# Designing a minibinder for diaminopimelate epimerase

The target is diaminopimelate epimerase from Microbacteriaceae, an enzyme of bacterial lysine biosynthesis. The site combines an exposed strand near its C-terminus, a neighbouring hydrophobic patch, and a polar region where loops meet the start of a helix.

Target sequence: MQRSGSGFQVDLGRWELAGGEPLVRAKDLQVARPGLGIDVGNPHVVVALSSEDELAEADLAFVPQLDPEPAAGANVELVVPADPLVVDGVGHITMRVHERGSGETLSCGTGAAAAALATRHWAGAAAPHQWRVQLPGGALGVRMFPTEDGEHVGLSGPAELVFDGVVALA

Starting binder, 78 residues: RPDGEIRRGRVRFPFRAVIFGQPVLDPPLDGRTFPDADELVDFLRDRFDEDYRSSEDYPQIRPVFEAMLEELKRKLEQ

Modelled complex:
């Protein structure tokens, strides 16, 4: 199960709504937006934006401002749900992420999970439990599934070891 | 049989690991020679831990990287 073709799958475990709904202001977005706090083993605040143009305008070289500020900080995901949201039973979103302590990254697996969880939450009870999340670093899959330990969130995506030339041992 | 892999001799990079769209192991490791696959795998693991341990996704990425290292070892020992 952890390997299938060119992809890997991991179970991220349980998740929860946590951290409330802080207001989020990102540089070059003119309006503060409510976020949704989600914990996937680390803290996230997910913000919905209305378009990919708006997403592109944000300057994530700067730390998004949160109000109230969480004590441990948070990773901040700016997401754009697709229109249509669901194609063939799969929800589609595009996102960018600012990782706490690091800045914007090309990809964040727990961030993709948080983004899908938040979007499912906003979309309501009919929303799918399978999601495709587009990040600057590539597309990731997210799914939510029941376990004896409660609902888990799973992450799938490509992983490869790439080298140019010769690998040899003495 | 032609491929990008060699069974014996010296290791030449550049060499990258990209997991879930994130580069997690940075080149170059040029000119290194390893006595066997275990030593190569240990070196790559140590570099990954050195470079990536502080990342938000480290706990989730590490098992994937371990699986990739085990597959590399298996191929080299064929």
């Amino acid at each position: 199960m952890q390997r299938s073709g060119s992809g890997f799958q991991v179970d991220l475990g349980r998740w929860e709504l946590a951290g409330g709904e802080p207001l989020v202001r990102a540089k070059d977005l003119q309006v503060a937006r409510p976020g949704l706090g989600i914990d996937v083993g680390n803290p996230h605040v997910v913000v919905a934006l209305s378009s990919e143009d708006e997403l592109a305008e944000a300057d994530l070289a700067f730390v998004p401002q949160l109000d109230p500020e969480p004590a441990a900080g948070a990773n901040v995901e700016l997401v754009v749900p697709a229109d249509p949201l669901v194609v063939d039973g799969v929800g589609h979103i595009t996102m960018r992420v600012h990782e706490r302590g690091s800045g914007e990254t090309l990809s964040c697996g727990t961030g993709a999970a948080a983004a899908a969880l938040a979007t499912r939450h906003w979309a309501g009870a009919a929303a799918p439990h399978q999601w495709r999340v587009q990040l600057p670093g590539g597309a990731l899959g997210v799914r939510m599934f029941p376990t004896e330990d409660g609902e888990h969130v799973g992450l799938s995506g490509p992983a490869e070891l790439v080298f140019d030339g010769v690998v040899a041992l003495a | 049989r032609p491929d990008g892999e060699i069974r014996r001799g010296r290791v030449r990079f550049p060499f990258r690991a990209v997991i879930f769209g994130q580069p997690v192991l940075d080149p170059p490791l040029d000119g290194r020679t390893f006595p066997d696959a275990d030593e190569l795998v240990d070196f790559l693991r140590d570099r990954f831990d050195e470079d990536y341990r502080s990342s938000e996704d480290y706990p989730q990425i590490r098992p994937v990287f371990e699986a990739m290292l085990e597959e590399l070892k298996r191929k080299l020992e064929q």

All structures and binding effects here are computed; none is measured. Mutations are always in the binder, and each variant is made from and compared with the working design, the best one so far.

## Variant 1

How is binding affected by Glu5Leu/Val18Ile/Gly21Asn?

Prediction: It isn't, really, so the working design stays. Ile18 keeps valine's backbone hydrogen bond to target Glu160, which needs no particular side chain. Leu5 finds no steady partner. Asn21 improves on glycine's glancing contacts, resting against target Gly137, Gly138 and Pro158 and hydrogen bonding to the Ala139 backbone, yet the variant gains nothing overall.

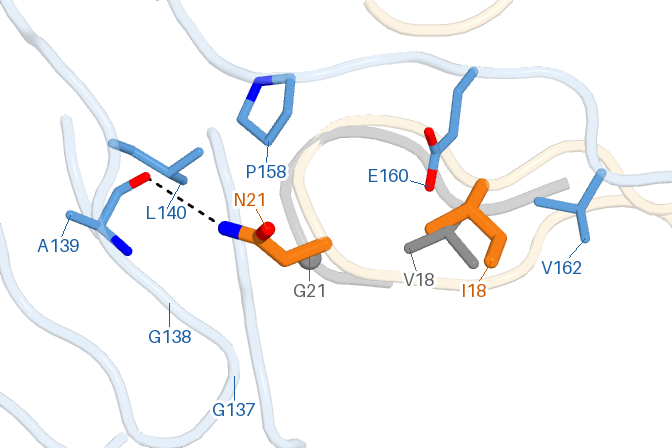
Gly21Asn and Val18Ile near target Gly137, Gly138, Ala139, Pro158 and Glu160, with old side chains gray, new ones orange and target residues blue. Here and below, any dashes link polar atoms that lie close in one sampled model; the text goes by what most predictions agree on, which may be fewer bonds.

## Variant 2

Does Arg10Glu/Phe13Tyr/Thr33Ile/Glu56Lys weaken the interaction with the target?

Prediction: Yes, it weakens it, and no reliable binding pose emerges. In the working design, Glu56 forms a salt bridge with target Arg100 and hydrogen bonds to Asn42 and Asn75. Lysine would bring positive charge beside that arginine, a plausible cause. Arg10, whose backbone bonds to target Ala168, and the peripheral Phe13 and Thr33 also change, so the blame is uncertain.

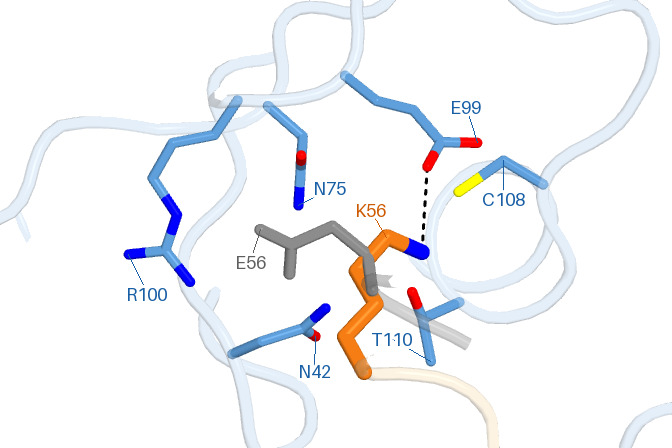
Glu56Lys beside target Asn42, Asn75, Glu99 and Arg100.

## Variant 3

Does the Ala17Glu/Glu56Gln variant bind more tightly than the working design?

Prediction: No, less tightly, and its placement is uncertain. Glutamine has glutamate's shape but lacks the charge that pairs with target Arg100. Ala17 only grazes target Glu160 and Leu161, and a glutamate there could be repelled by the former. Either mutation might be responsible.

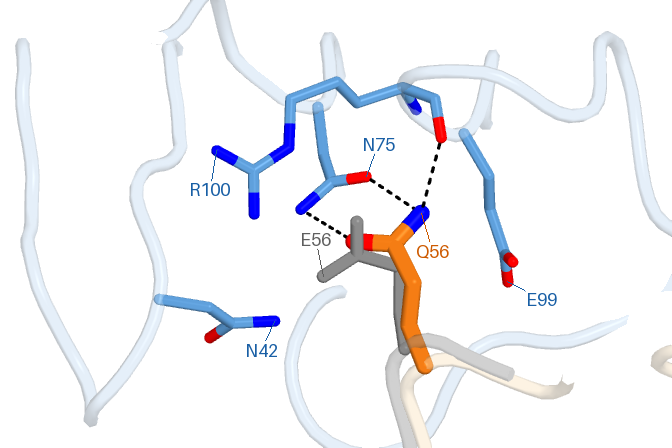
Glu56Gln with target Asn42, Asn75, Glu99 and Arg100.

## Variant 4

Does Arg7His/Glu56Ser reduce binding to the target?

Prediction: Yes, it reduces it, leaving no dependable pose. Arg7, in a loop, merely brushes target Val167 and Leu169. The likelier cause is Ser56, which is neutral and probably too short to span the asparagines and arginine that Glu56 engages on the target.

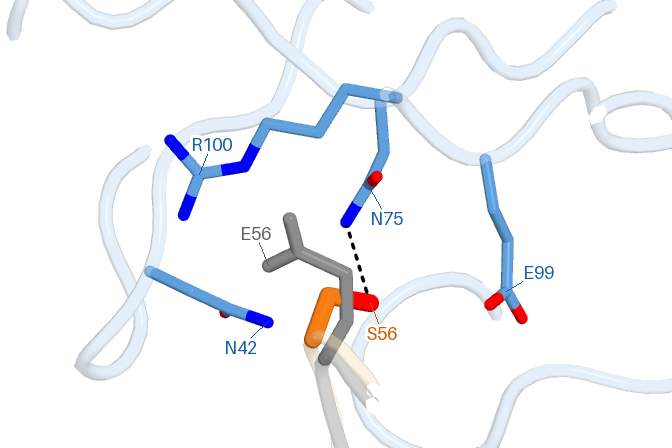
Glu56Ser facing target Asn42, Asn75, Glu99 and Arg100.

## Variant 5

For Gly4Asp/Glu56Gln/Ala67Leu, in which direction, if any, does binding change?

Prediction: Downward: binding deteriorates, and the complex cannot be modelled with confidence. Gly4 lies at the fringe near target Phe163, and Ala67, in the second helix, lightly touches target Phe8. Larger residues might crowd either spot, but the recurring suspect is the loss of negative charge at binder position 56.

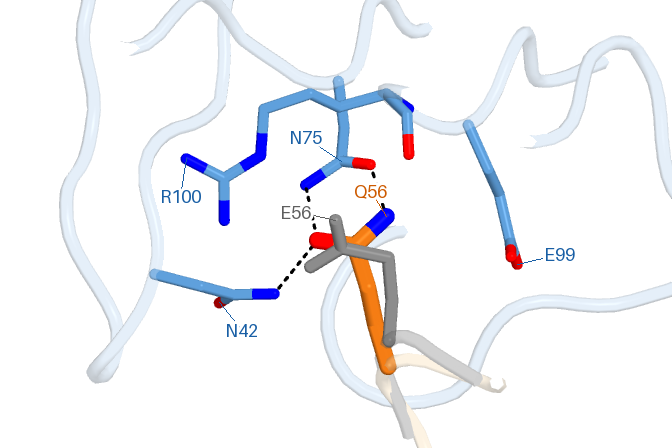
Glu56Gln near target Asn42, Asn75, Glu99 and Arg100.

## Variant 6

How is binding affected by Arg10Lys/Gln22Asn/Glu56Gln/Leu72Ile?

Prediction: Negatively, again without a trustworthy pose. Three mutations are conservative: Lys10 stays positive, Asn22 remains an amide near target Leu106, and Ile72 is hydrophobic like the leucine that rests on target Leu161. Gln56 has now fared poorly with different companions, which suggests that the salt bridge matters, although it is never tested alone.

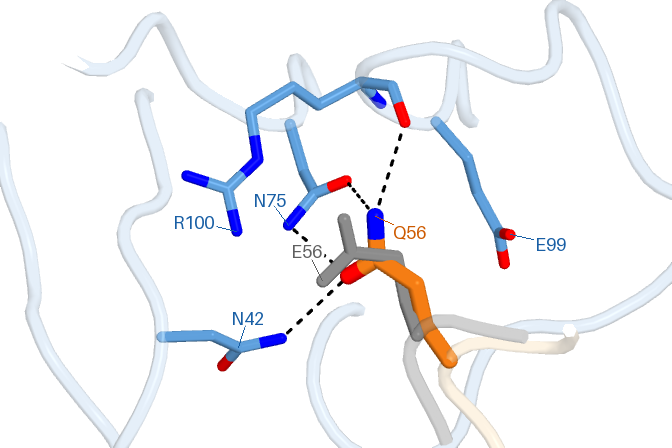
Glu56Gln among target Asn42, Asn75, Glu99 and Arg100.

## Variant 7

Does Met68Leu/Leu72Phe weaken the interaction with the target?

Prediction: No, the interaction tightens, and this becomes the working design. Both positions lie on the second helix. Leu68 keeps methionine's contacts with target Ala159, Glu160 and Leu161 and also reaches Phe8. Phe72 sits on target Leu161, as leucine did, and binder Leu40 now meets target Val167. A branched side chain and an aromatic ring may fill this hydrophobic surface better, though their contributions cannot be separated.

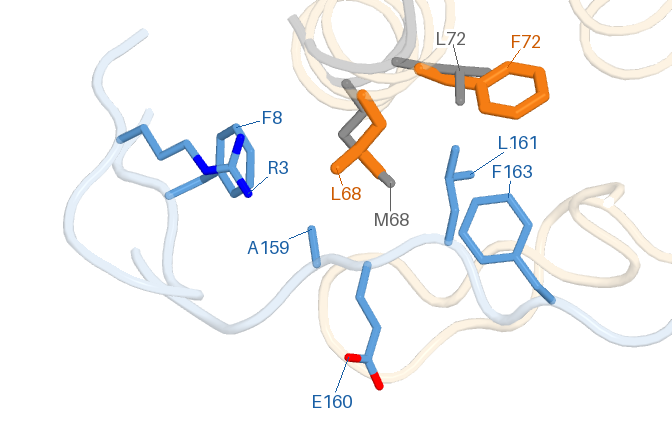
Met68Leu and Leu72Phe against target Phe8, Ala159, Glu160, Leu161 and Phe163.

## Variant 8

Does the Glu5Arg/Arg10Ala/Gln60Ile variant bind more tightly than the working design?

Prediction: Yes, more tightly, and all three mutations are carried forward. Gln60, in the second helix, lay against target Leu12 and Thr110; Ile60 contacts Leu12 and Gly109. A hydrophobic neighbour for that leucine is a reasonable explanation, since position 5 has no steady contact before or after and position 10 stays marginal. Binder Arg12 also gains a hydrogen bond to the backbone of target Phe163.

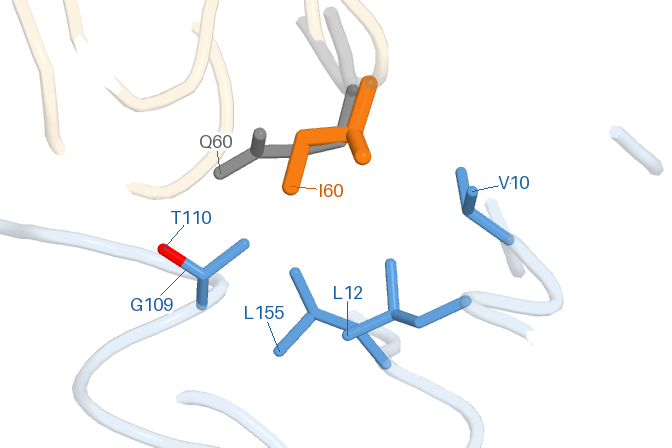
Gln60Ile beside target Val10, Leu12, Gly109 and Thr110.

## Variant 9

Does Glu56Asp/Ile61Tyr reduce binding to the target?

Prediction: No, binding holds, and the working design is unchanged. Asp56 gives up glutamate's packing on target Asn75, Glu99 and Arg100 but preserves the salt bridge and the hydrogen bonds to Asn42 and Asn75. Charge therefore seems more important than length. Tyr61 bonds to the backbone of target Gly109, where isoleucine had no steady contact, while binder Arg12 loses its bond to target Phe163.

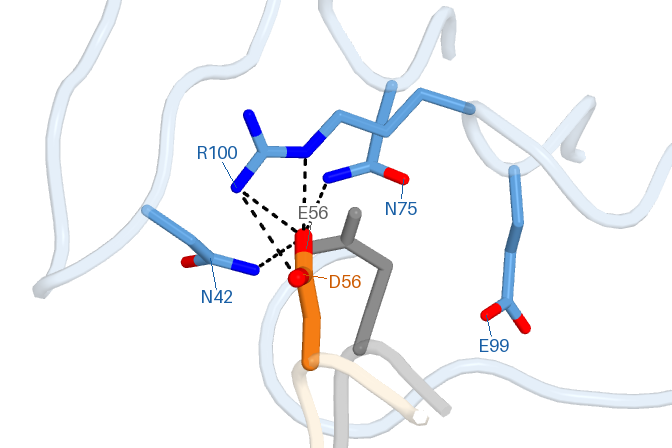
Glu56Asp with target Asn42, Asn75, Glu99 and Arg100.

## Variant 10

For Ile19Met/Leu40Asn, in which direction, if any, does binding change?

Prediction: Sharply downward, with no credible pose. Ile19 sits on target Ala159 at the end of the binder's first strand, and methionine lacks its strand-favoring branched shape. Leu40, in the first helix, now scarcely reaches target Val167, so polar asparagine may instead disturb the binder's own core. These modest contacts do not explain so large a loss.

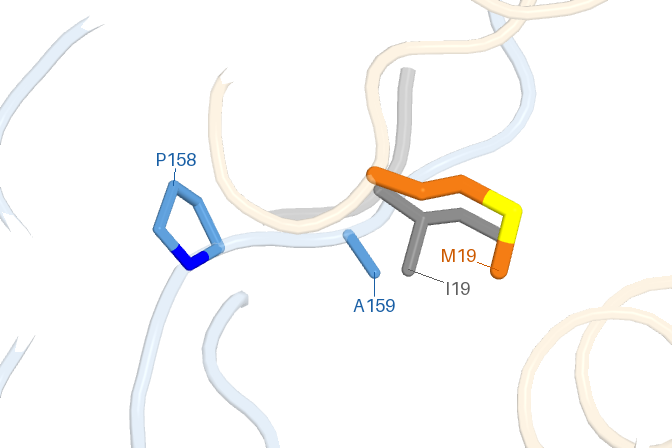
Ile19Met next to target Pro158 and Ala159.

## Variant 11

How is binding affected by Ala10Leu/Arg12Gln/Glu56Gln/Val64Asp?

Prediction: Very negatively, and the binder's position is unresolved. Gln56 again removes the charge facing target Arg100, while Asp64 puts a charge where valine contacts target Phe8. Both are plausibly costly. The variant also replaces Arg12, which packs and bonds with target Phe163, and enlarges the peripheral Ala10, so no single cause is established.

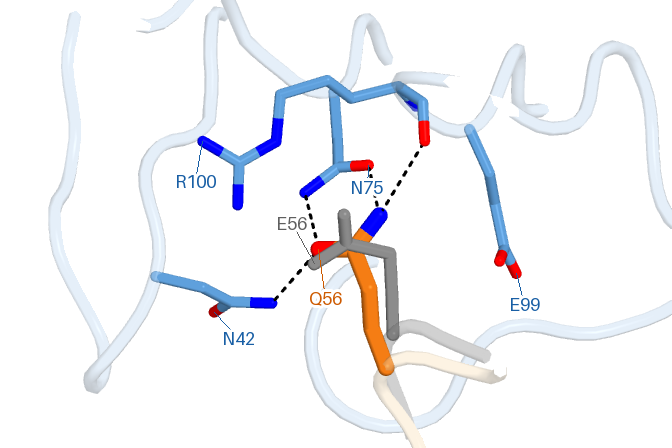
Glu56Gln opposite target Asn42, Asn75, Glu99 and Arg100.

## Variant 12

Does Phe13Leu/Pro14Arg/Phe15Val/Val64Ile weaken the interaction with the target?

Prediction: No, the interaction tightens greatly, giving a new working design. The first strand shifts along the target. Position 13 moves from target Val166 and Val167 to Phe163, and position 15 from Phe163 and Asp164 to Leu161, both giving up backbone hydrogen bonds. Arg14 bonds to the backbone of target Asp164, whereas proline lay on Phe163.

Removing proline, which has no backbone NH, and trimming two rings may let the strands pair more comfortably. Ile64 also adds target Met1 to valine's contact with Phe8. The gain belongs to the four mutations together.

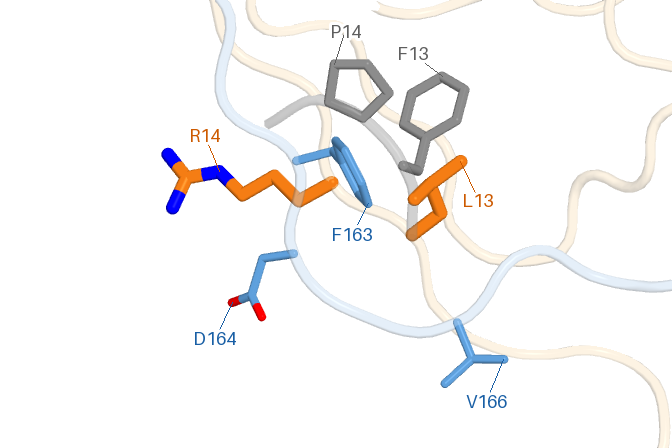
Phe13Leu and Pro14Arg near target Phe163, Asp164 and Val166, with the old binder laid onto the new pose.

## Variant 13

Does the Arg12Met/Phe20Arg variant bind more tightly than the working design?

Prediction: No, far less tightly, and no convincing pose remains. Phe20 reaches from a loop into a pocket lined by target Phe8, Val10, Leu140, Leu155, Ser156 and Gly157. Arginine would bury a charge in these largely hydrophobic surroundings. Because Arg12 now only skims the target, losing the ring is the likelier cause.

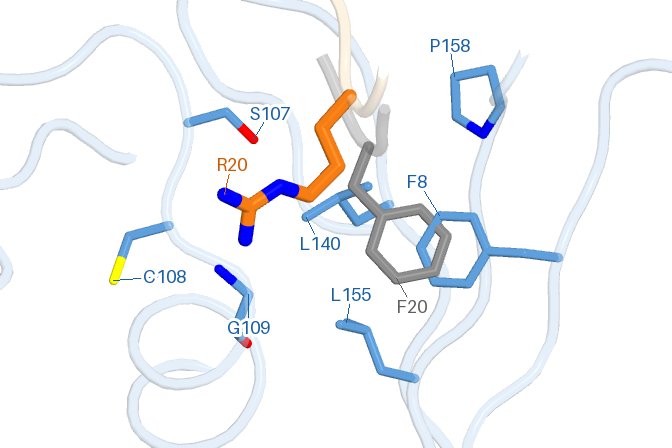
Phe20Arg amid target Phe8, Ser107, Leu140, Leu155 and Pro158.

## Variant 14

Does Arg1Ser/Glu56Asp/Ala67Val reduce binding to the target?

Prediction: No, binding holds, and the mutations are not kept. Asp56 again maintains the links to target Asn42, Asn75 and Arg100, supporting the idea that either acid serves. Val67 firms up alanine's faint contact with target Phe8 without an overall benefit, and position 1 has no lasting contact in either form.

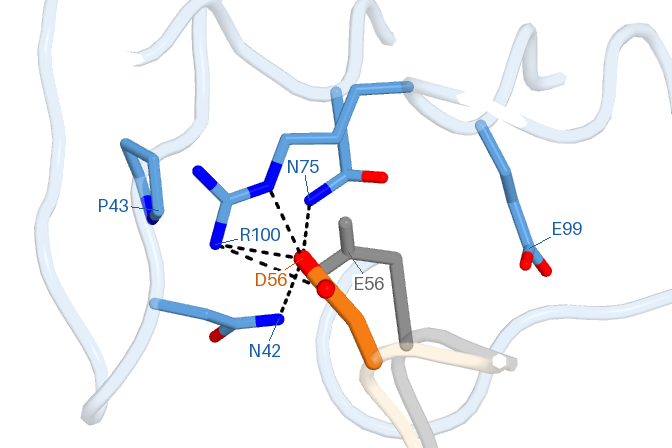
Glu56Asp beside target Asn42, Pro43, Asn75 and Arg100.

## Variant 15

For Leu13Phe/Arg14Pro/Phe72Leu, in which direction, if any, does binding change?

Prediction: Steeply downward. All three mutations restore starting residues. Leu72 still contacts target Leu161 and Phe163, and Pro14 keeps a backbone bond to target Asp164. Phe13, however, loses leucine's packing on target Phe163, while binder Val15 and Ala17 leave target Leu161 and binder Val11 leaves target Val166. This points to a poorer fit along the strand, although Leu72 may contribute.

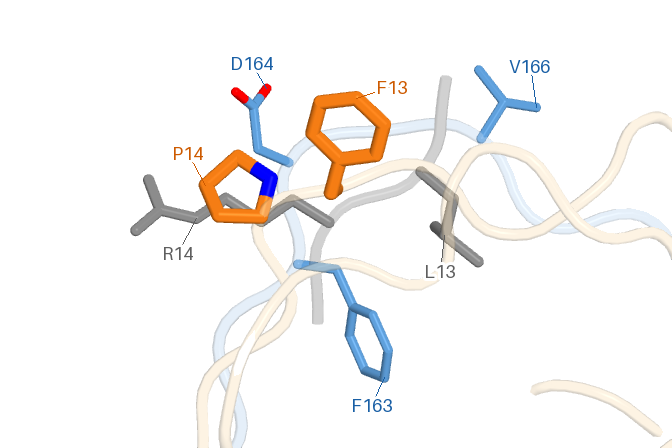
Leu13Phe and Arg14Pro along target Phe163, Asp164 and Val166.

## Variant 16

How is binding affected by Ala17Ile/Gly21Met/Asp57Glu/Ile64Glu?

Prediction: Very negatively, despite new contacts. Met21 spreads over target Gly137 to Leu140, which glycine hardly reached. Ile17 stays on target Leu161, and Glu57 retains aspartate's hydrogen bonds to target Gly109 and Thr110. Glu64 gains a salt bridge with target Arg3 but leaves Met1 and places a charge against Phe8, which may be costly. Binder Glu56 also loses its hydrogen bond to target Asn75, and binder Val15 and Pro23 lose packing, suggesting a wider disturbance.

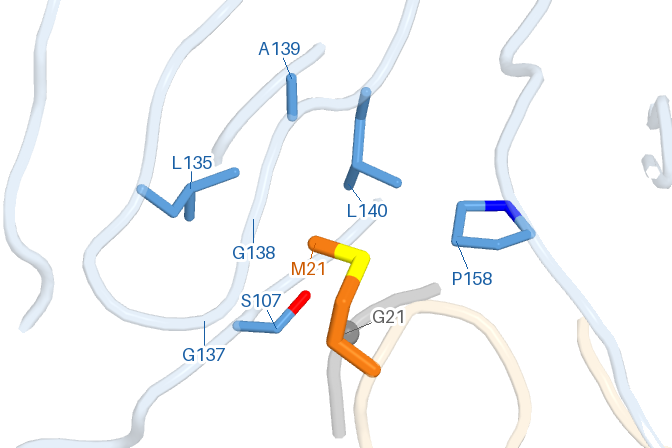
Gly21Met against target Ser107, Gly137, Gly138, Ala139, Leu140 and Pro158.

## The final design

The best design is variant 12, which also carries the mutations of variants 7 and 8. It is predicted to bind far better than the starting binder, with a confidently modelled interface.

Final sequence: RPDGRIRRGAVRLRVRAVIFGQPVLDPPLDGRTFPDADELVDFLRDRFDEDYRSSEDYPIIRPIFEALLEEFKRKLEQ

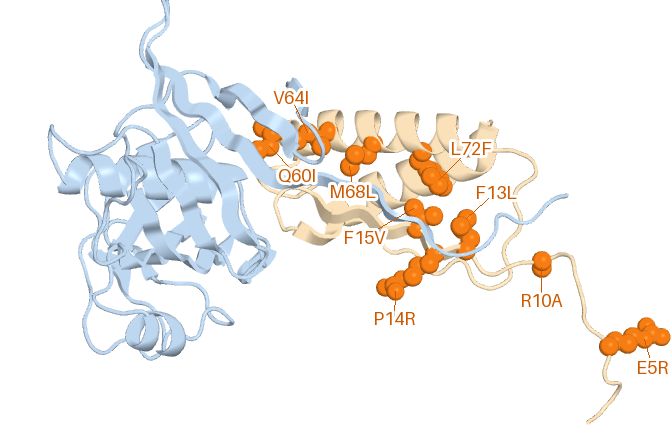
The final complex, with the target pale blue, the binder pale orange and side chains that differ from the start as orange spheres.

## What this target wants

The predictions favor a binder strand paired with the target's exposed strand, with backbone hydrogen bonds from binder positions 14, 16 and 18 to target Asp164, Val162 and Glu160. Leu13, Arg14 and Val15 suit this strand as a group, followed by Ile19 and by Phe20 in the hydrophobic pocket.

They also favor an acid, glutamate or aspartate, at binder position 56, facing target Arg100, Asn42 and Asn75. Binder Asp57, present throughout the working designs, bonds to target Gly109 and Thr110. The second helix does best with a hydrophobic face: Ile60 against target Val10 and Leu12, Ile64 and Leu68 against target Phe8, and Phe72 against target Leu161 and Phe163.

With the caution that every mutation is tested in combination, the predictions argue against neutral or positive residues at binder position 56, charges at 20 or 64, the Met19/Asn40 pair, and a joint return to Phe13, Pro14 and Leu72. Extra contacts at positions 21, 61 and 67 come with no predicted gain.